# Mutating a nanobody against an ester cyclase

The target is an ester cyclase from Alphaproteobacteria.

Target sequence: MKLDHHTKKKVHFMDAIITGSDATQAARLDSLRRFYAAFSTGDAAELDEALTADWDEEPRNQGQDPGREPMKQFIAGVRQALPDLTIEIKEVVFGDQKVAVRAEMRGTHTADFFGVPATGRPYAIRLHEFHSFEGSQIAYTWHLEDWFGFLSQIGAWPVAPGGDEA

Starting nanobody, numbered sequentially along the chain: EVQLVESGGGLVQPGGSLRLSCTASGMIFPINIMGWYRQAPGNQRELAATISWIGHKKYADSVKGRFTISRDKNTVYLQMNSLKPEDTAVYYCHLKVFLGPLDTIDYWGQGTQVTVSS

In silico complex, binder last:
């Protein structure tokens, strides 16, 4: 019995723009899907398939150790701060040595973030990342998030006049 | 390098007033929280008041209505009125800078003594 033809059963990469394909690229695409899904679901076990054990990133948070296991703890922190966060891959470009990803992160601002109390406002910001691989696993990630866009969308930019105690 | 310079402490009688100031110098990322923590002898350091880069203020319950925090760019002020002996403490200027949403650096001043005694 169908209740609604517009209801989708799962999220796919079917609408994402993919440049380049072969057996190695298909496996690497699966690793990318698992990496971003770990943020969307909080299922950090996905990283065991997606990342090498000695995975690293740039920039790395102040004081964070490199590696897959510390990244699991970081994801737990992100989920606590942004519990309904999801990431959608928009485009993947496979090069010889690196893979570029254009993605969008969205959710609702429901907790203190950047020193801003919860606003209840939705956000949708761009993620632009590059990855390198060892076989089918991601070995290194260069990442950039549009945090200015985030702050603008939740109303923290431009800075409001000094407020009363909340 | 970031440095915090505090001033304004001292000895005052109960019911009196003091105004603390703290200036952060160096390369200060604009997304930050400044404020004051205090530590009385034998106690742990506790929040007194903070003010964020968007002007959002927080106060400890014990100082609400008596202390007023304000800031002008990288200088934070704490106006302390109706001072009580239990306000006696070392007051530390604090700066929390956001390099990312979960990536912060904390800086502390050397502290300034406030003594409320008759």
């Amino acid at each position: 019995m169908k209740l609604d033809h517009h209801t989708k059963k799962k999220v796919h990469f079917m609408d994402a723009i993919i440049t380049g394909s072969d057996a190695t690229q298909a496996a690497r695409l699966d690793s990318l899907r698992r990496f971003y899904a770990a943020f969307s679901t909080g299922d950090a076990a996905e990283l065991d398939e997606a990342l090498t054990a000695d995975w690293d990133e740039e920039p790395r948070n102040q004081g964070q150790d490199p590696g897959r296991e510390p990244m699991k703890q970081f994801i737990a922190g992100v989920r606590q701060a942004l519990p309904d966060l999801t990431i959608e891959i928009k485009e993947v470009v496979f090069g010889d040595q690196k893979v570029a990803v254009r993605a969008e992160m969205r959710g609702t601002h429901t907790a203190d973030f950047f020193g801003v109390p919860a606003t209840g406002r939705p956000y949708a910001i761009r993620l632009h990342e590059f990855h390198s691989f060892e076989g089918s696993q991601i070995a290194y990630t260069w990442h950039l998030e549009d945090w200015f866009g985030f702050l603008s969308q939740i109303g923290a930019w431009p800075v409001a006049p000094g407020g009363d105690e909340a | 390098e970031v440095q915090l310079v505090e001033s304004g402490g001292g000895l005052v009688q109960p019911g009196g007033s003091l105004r603390l100031s703290c200036t952060a110098s160096g390369m200060i990322f604009p997304i930050n929280i400044m404020g004051w923590y205090r530590q009385a002898p034998g106690n742990q350091r506790e929040l007194a008041a903070t003010i964020s880069w968007i002007g959002h203020k927080k106060y400890a319950d014990s100082v609400k209505g008596r202390f007023t925090i304000s800031r002008d760019k990288n200088t934070v002020y704490l106006q302390m009125n109706s001072l009580k002996p239990e306000d006696t403490a070392v007051y530390y200027c604090h700066l929390k800078v956001f390099l990312g949403p979960l990536d912060t650096i904390d800086y502390w001043g050397q502290g300034t003594q406030v003594t409320v005694s008759s």

All structures and outcomes here are computed predictions, and none has been confirmed by experiment.

## Phe98 to Arg

The binder's Phe98, in CDR3, rests against Phe114 and Gly115 in a target loop. True or false: with Arg here, predicted binding is weaker than for the starting design, our current lead?

Prediction: True, and by a wide margin.

The mutant has no reliable pose, so there are no new contacts to inspect. A flexible, charged side chain is probably a poor substitute for a ring on this nonpolar patch.

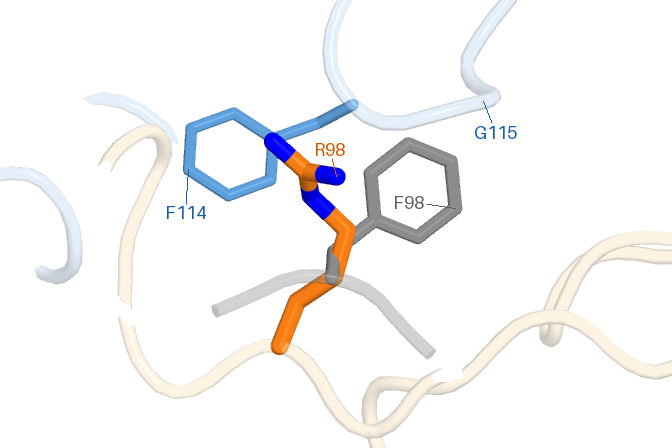
Phe98 to Arg beside the target's Phe114 and Gly115, with the old side chain in gray, the new one in orange and target residues in blue. The close-ups each come from a single predicted structure, whose polar contacts are dashed; the text goes by what most predictions agree on, which may be fewer bonds.

## Ile54 to Val, Phe98 to Tyr and Leu102 to Phe

In CDR2, Ile54 touches the target's Val116. In CDR3, Phe98 meets Phe114 and Gly115, while Leu102 lies against the target's helical Phe74, Gly77 and Val78. Do these mutations together make the modelled binder stick better?

Prediction: Yes, binding improves, and this mutant becomes the current lead.

Val54 and Tyr98 keep their predecessors' partners. Phe102 gives up Gly77 but adds Ala81, Phe113 and Trp147, and its backbone hydrogen bonds to Asn61. The binder's Ser52 also gains packing and a hydrogen bond with the target's Gly115. The larger ring at 102 plausibly fills a hydrophobic pocket better, though no mutation can be credited individually.

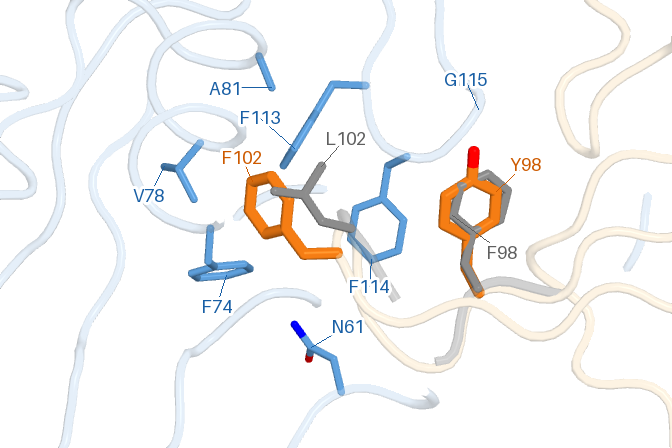
Leu102 to Phe and Phe98 to Tyr, with the target's Asn61, Phe74, Val78, Ala81, Phe113, Phe114 and Gly115.

## Pro101 to Asn

Pro101, in CDR3, nestles among the target's Phe113, Phe114 and Trp147. With Asn in its place, does predicted binding go up, go down or stay flat?

Prediction: Down, steeply.

The binder shifts, and Asn101 only grazes the target's Pro59, His143, Glu145 and Trp147. The hydrogen bond from the binder's Phe102 to Asn61 disappears too. A polar amide likely suits this aromatic cluster poorly, and removing proline may loosen the loop.

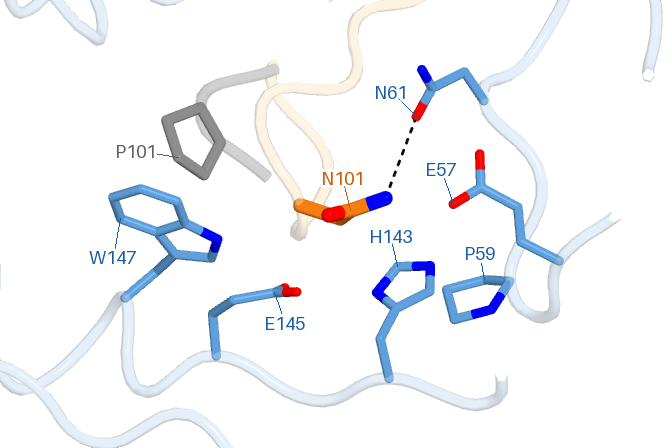
Pro101 to Asn, with the old binder overlaid on the new pose, near the target's Pro59, Asn61, His143, Glu145 and Trp147.

## Gly100 to Thr

Gly100, in CDR3, just brushes the target's Phe114. What is your best estimate: does Thr strengthen, weaken or preserve binding?

Prediction: It strengthens binding, and Thr100 joins the current lead.

The new side chain packs against the target's Trp147, in a helix. Threonine offers a methyl group where glycine has no side chain, and its branching may also steady CDR3.

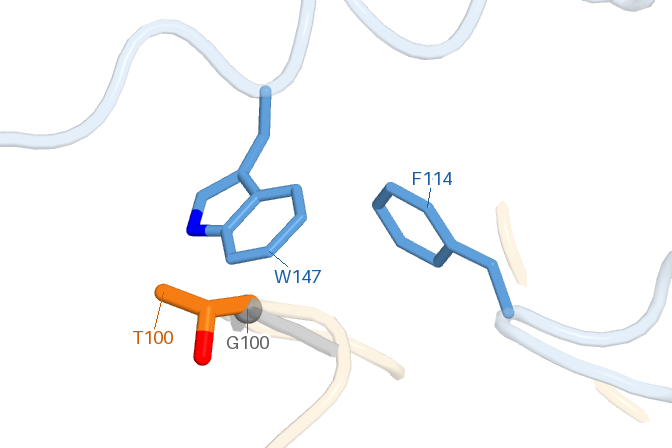
Gly100 to Thr, with the target's Phe114 and Trp147.

## Ser52 to His

Ser52, in CDR2, sits against the target's Gly115 and hydrogen bonds to its backbone. Is the His version expected to be a better binder than the current lead?

Prediction: No, it is a far poorer one.

His52 still touches Gly115, but the hydrogen bond is gone, as is the one from the binder's Trp53 to the Phe114 backbone. Ile33 in CDR1 also loses Gly115. The ring probably takes up too much room where serine lets the target loop come close.

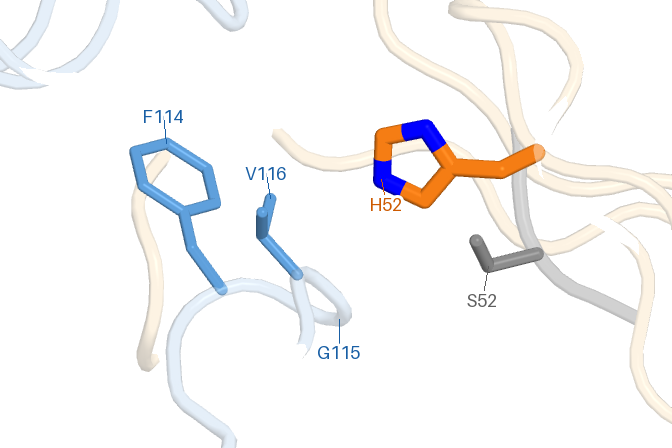
Ser52 to His, with the target's Phe114, Gly115 and Val116.

## Ser52 to Lys and Val54 to Ile

The binder's Ser52 bonds to the Gly115 backbone, and Val54 touches the target's Val116. True or false: this double mutant is predicted to bind less tightly than the current lead?

Prediction: True, much less tightly.

Lys52 forms a salt bridge with the target's Asp112, but the binder's Lys58 loses its own bridge to that residue. The hydrogen bonds from positions 52 and 53 to the target backbone vanish. Ile54 still meets Val116, as it did in the starting design, so bulk at 52 is the likelier cause, although the two mutations are not tested separately.

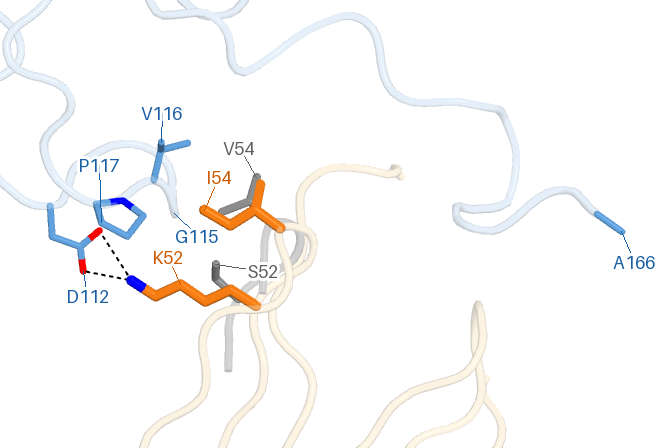
Ser52 to Lys and Val54 to Ile, with the target's Asp112, Gly115, Val116 and Pro117.

## Ile105 to Phe

Ile105, in CDR3, leans on Gln62 in a target loop. Does Phe give the modelled binder a better grip?

Prediction: No, binding stays roughly where it was, and the current lead keeps Ile105.

Phe105 leans on the same glutamine and finds no other partner. There seems to be no pocket here to reward a larger hydrophobic group.

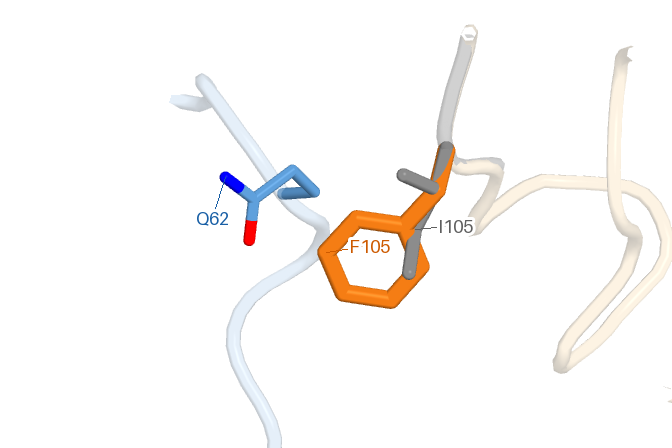
Ile105 to Phe, with the target's Gln62.

## Ser52 to Tyr and Tyr98 to Thr

The binder's Ser52 and Tyr98 both touch the target's Gly115 and hydrogen bond to its backbone, and Tyr98 also covers Phe114. Up, down or flat: where does this pair send predicted binding?

Prediction: Down, a long way.

Tyr52 hydrogen bonds to Asp112 and spreads across Gly115, Val116 and Pro117, while Thr98 retains only Phe114. Neither bonds to Gly115, and the binder's Phe102 loses Asn61 and Ala81. Crowding at 52, the missing ring at 98, or both may outweigh the new contacts.

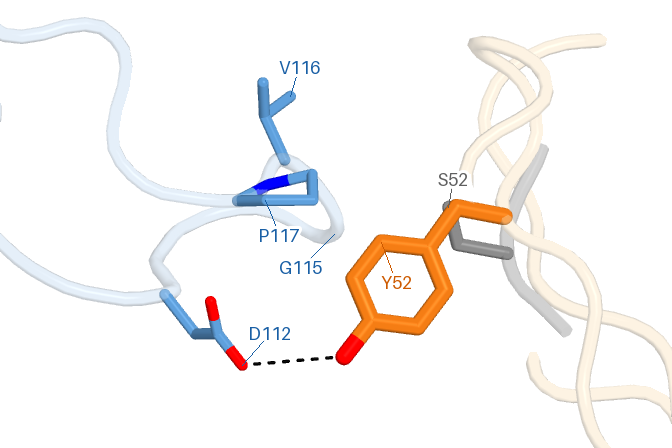
Ser52 to Tyr, with the target's Asp112, Gly115, Val116 and Pro117.

## Leu99 to Gln

Leu99, in CDR3, makes only glancing contact with the target's Gln62. Would you estimate that Gln strengthens, weakens or preserves binding?

Prediction: It roughly preserves binding, and Leu99 stays in the current lead.

Gln99 has no consistent contact with the target. The leucine apparently contributes little, so a polar replacement costs little.

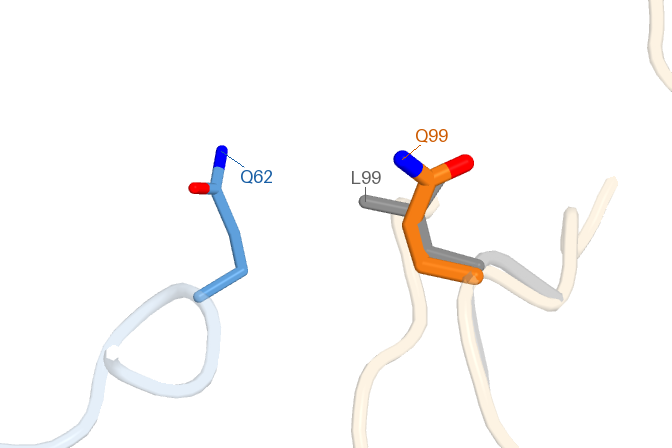
Leu99 to Gln, with the target's Gln62.

## Pro101 to Val

The binder's Pro101 sits against the target's Phe113, Phe114 and Trp147. Does Val here make a better predicted binder than the current lead?

Prediction: No, a much poorer one.

Val101 touches the same aromatic residues, but its neighbors suffer: Thr100 loses Trp147, and Phe102 loses Ala81 and the hydrogen bond to Asn61. Since both polar Asn and nonpolar Val fare badly, proline's rigid ring probably matters for holding CDR3 in shape.

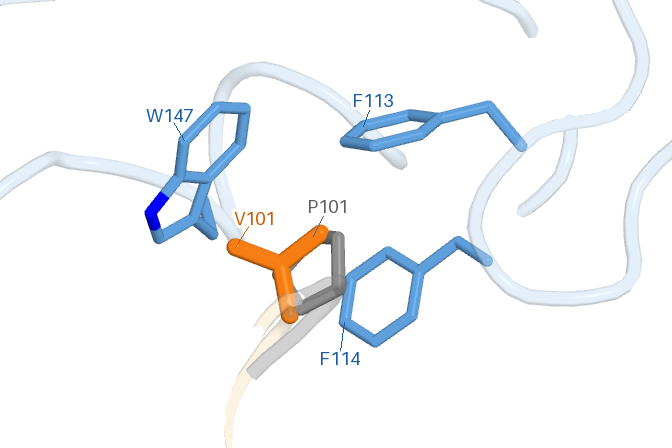
Pro101 to Val, with the target's Phe113, Phe114 and Trp147.

## Ser52 to Met, His56 to Phe and Tyr98 to Glu

The binder's Ser52 and Tyr98 bond to the Gly115 backbone, with Tyr98 also against Phe114. His56, in CDR2, hydrogen bonds to the target's Asp112 and rests on Pro117. True or false: the triple mutant is expected to bind more weakly than the current lead?

Prediction: True, far more weakly.

Met52 touches Gly115 and Pro117, Phe56 keeps Pro117, and Glu98 keeps Phe114, but none retains its hydrogen bond. CDR3 also trades bonding to the target's Asn61 for new bonds to Gln62. Lost polar pairings and a charge beside Phe114 could each contribute.

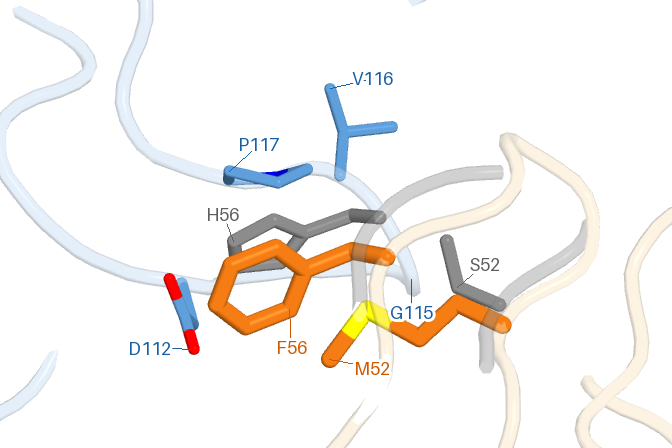
Ser52 to Met and His56 to Phe, with the target's Asp112, Gly115, Val116 and Pro117.

## His56 to Ile

The binder's His56 both stacks on the target's Pro117 and hydrogen bonds to Asp112. Does Ile help the binder stick in the model?

Prediction: No, it makes binding much worse.

Ile56 keeps Pro117 but cannot bond to the aspartate, and the binder's Ser52 no longer packs against Gly115. This single mutation suggests that position 56 needs a polar partner for Asp112, which Phe could not provide either.

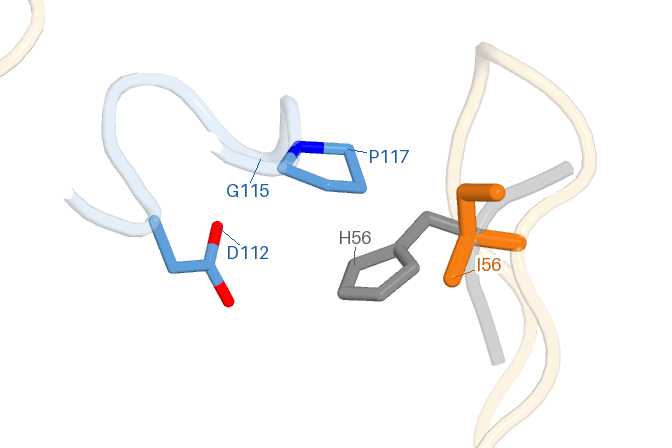
His56 to Ile, with the target's Asp112, Gly115 and Pro117.

## Trp53 to Val

Trp53, in CDR2, hydrogen bonds to the target's Phe114 backbone and lies against Val116, Leu151, Ala156 and Pro158. With Val instead, is predicted binding up, down or flat?

Prediction: Down, sharply.

Val53 makes no lasting contact and the pose shifts, with the binder's Ser52 and Val54 losing Gly115 and Val116. Tryptophan likely anchors CDR2 by combining a broad nonpolar face with a hydrogen bond donor, and valine's side chain offers neither.

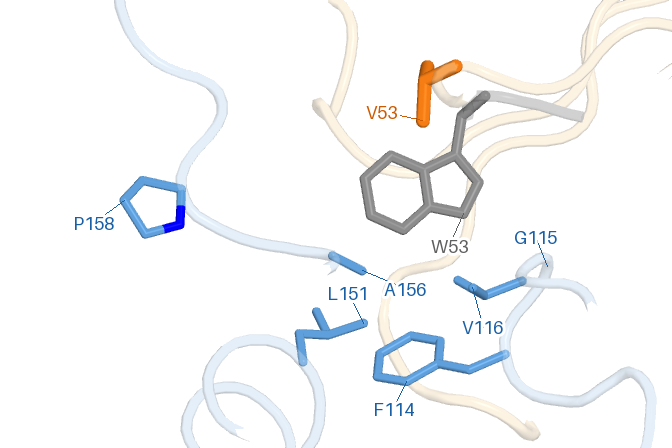
Trp53 to Val, with the target's Phe114, Gly115, Val116, Leu151, Ala156 and Pro158.

## Pro30 to Tyr and Val97 to Gln

Neither Pro30 in CDR1 nor Val97 in CDR3 touches the target consistently. By your estimate, does this pair strengthen, weaken or preserve binding?

Prediction: It strengthens binding, and both mutations enter the current lead.

Tyr30 reaches Trp157 and Val159 in a target loop, while Gln97 still has no regular partner. An aromatic ring extending the interface onto nonpolar surface is the likelier explanation, but an indirect effect of Gln97 cannot be excluded.

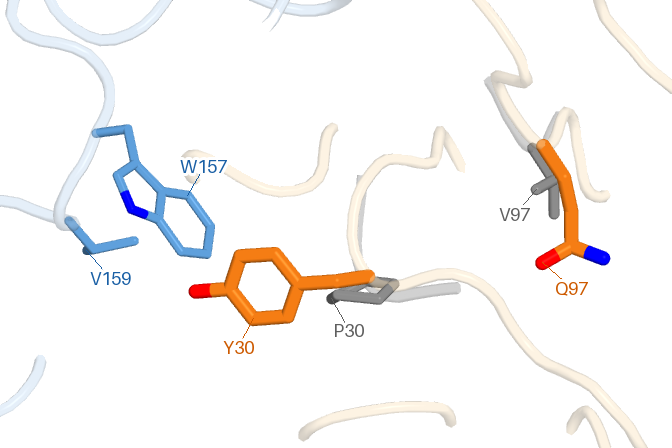
Pro30 to Tyr and Val97 to Gln, with the target's Trp157 and Val159.

## Tyr98 to Ile

In the current lead, Tyr98 packs against the target's Phe114. Is the Ile version predicted to be the better binder?

Prediction: No, it is poorer, so Tyr98 stays.

Ile98 still meets Phe114, but elsewhere in CDR3, Leu99 loses Gln62, Phe102 loses Ala81, and Asp103 loses Asn61. A flat ring may seat the whole loop better than a branched chain does, which would also fit the mutants carrying Arg, Thr or Glu here.

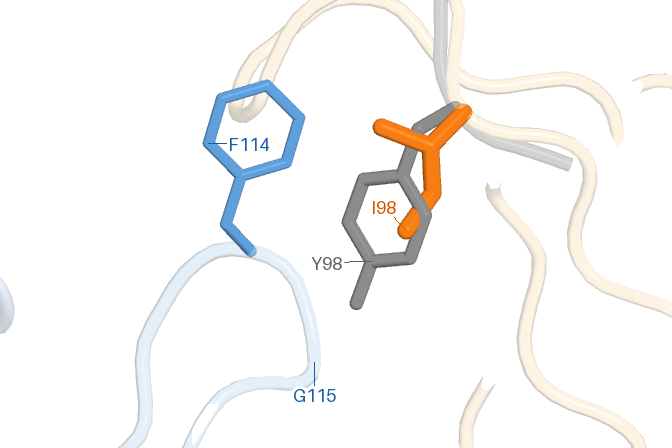
Tyr98 to Ile, with the target's Phe114 and Gly115.

## The final design

The best design carries Pro30 to Tyr, Ile54 to Val, Val97 to Gln, Phe98 to Tyr, Gly100 to Thr and Leu102 to Phe. It is predicted to bind far better than the starting nanobody, with a confidently modelled interface.

Final sequence: EVQLVESGGGLVQPGGSLRLSCTASGMIFYINIMGWYRQAPGNQRELAATISWVGHKKYADSVKGRFTISRDKNTVYLQMNSLKPEDTAVYYCHLKQYLTPFDTIDYWGQGTQVTVSS

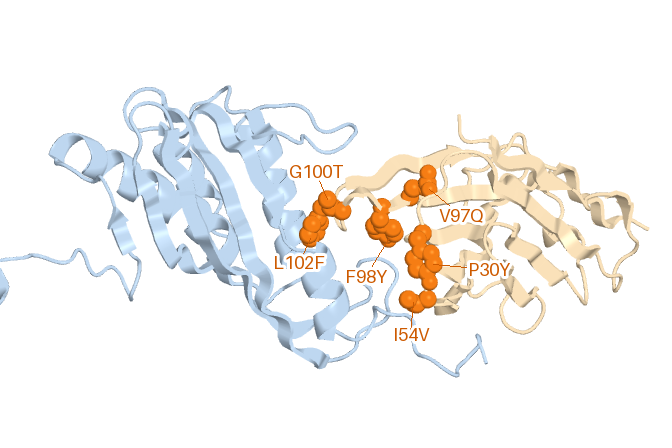
The final complex, with the target in pale blue, the binder in pale orange and side chains that differ from the start as orange spheres.

## What this target wants

The predictions favor a close fit to the target loop from Asp112 to Pro117. On the binder, that means a small Ser52 bonding to Gly115, a broad Trp53 bonding to Phe114 and covering Val116 and Leu151, and His56 and Lys58 pairing with Asp112.

In CDR3, they favor an aromatic ring at 98, Thr100 against the target's Trp147, and a rigid Pro101 among Phe113, Phe114 and Trp147. Phe102, in the pocket around Phe74 and Val78, and Tyr30, on Trp157 and Val159, also look well suited, though each arrived with other mutations. Positions 99 and 105 tolerate the replacements tried.

The models argue against bulk at 52, a small side chain at 53, a purely nonpolar one at 56, charge or loss of the ring at 98, and replacing Pro101. New contacts tend not to pay when they cost the hydrogen bonds already holding the loops together.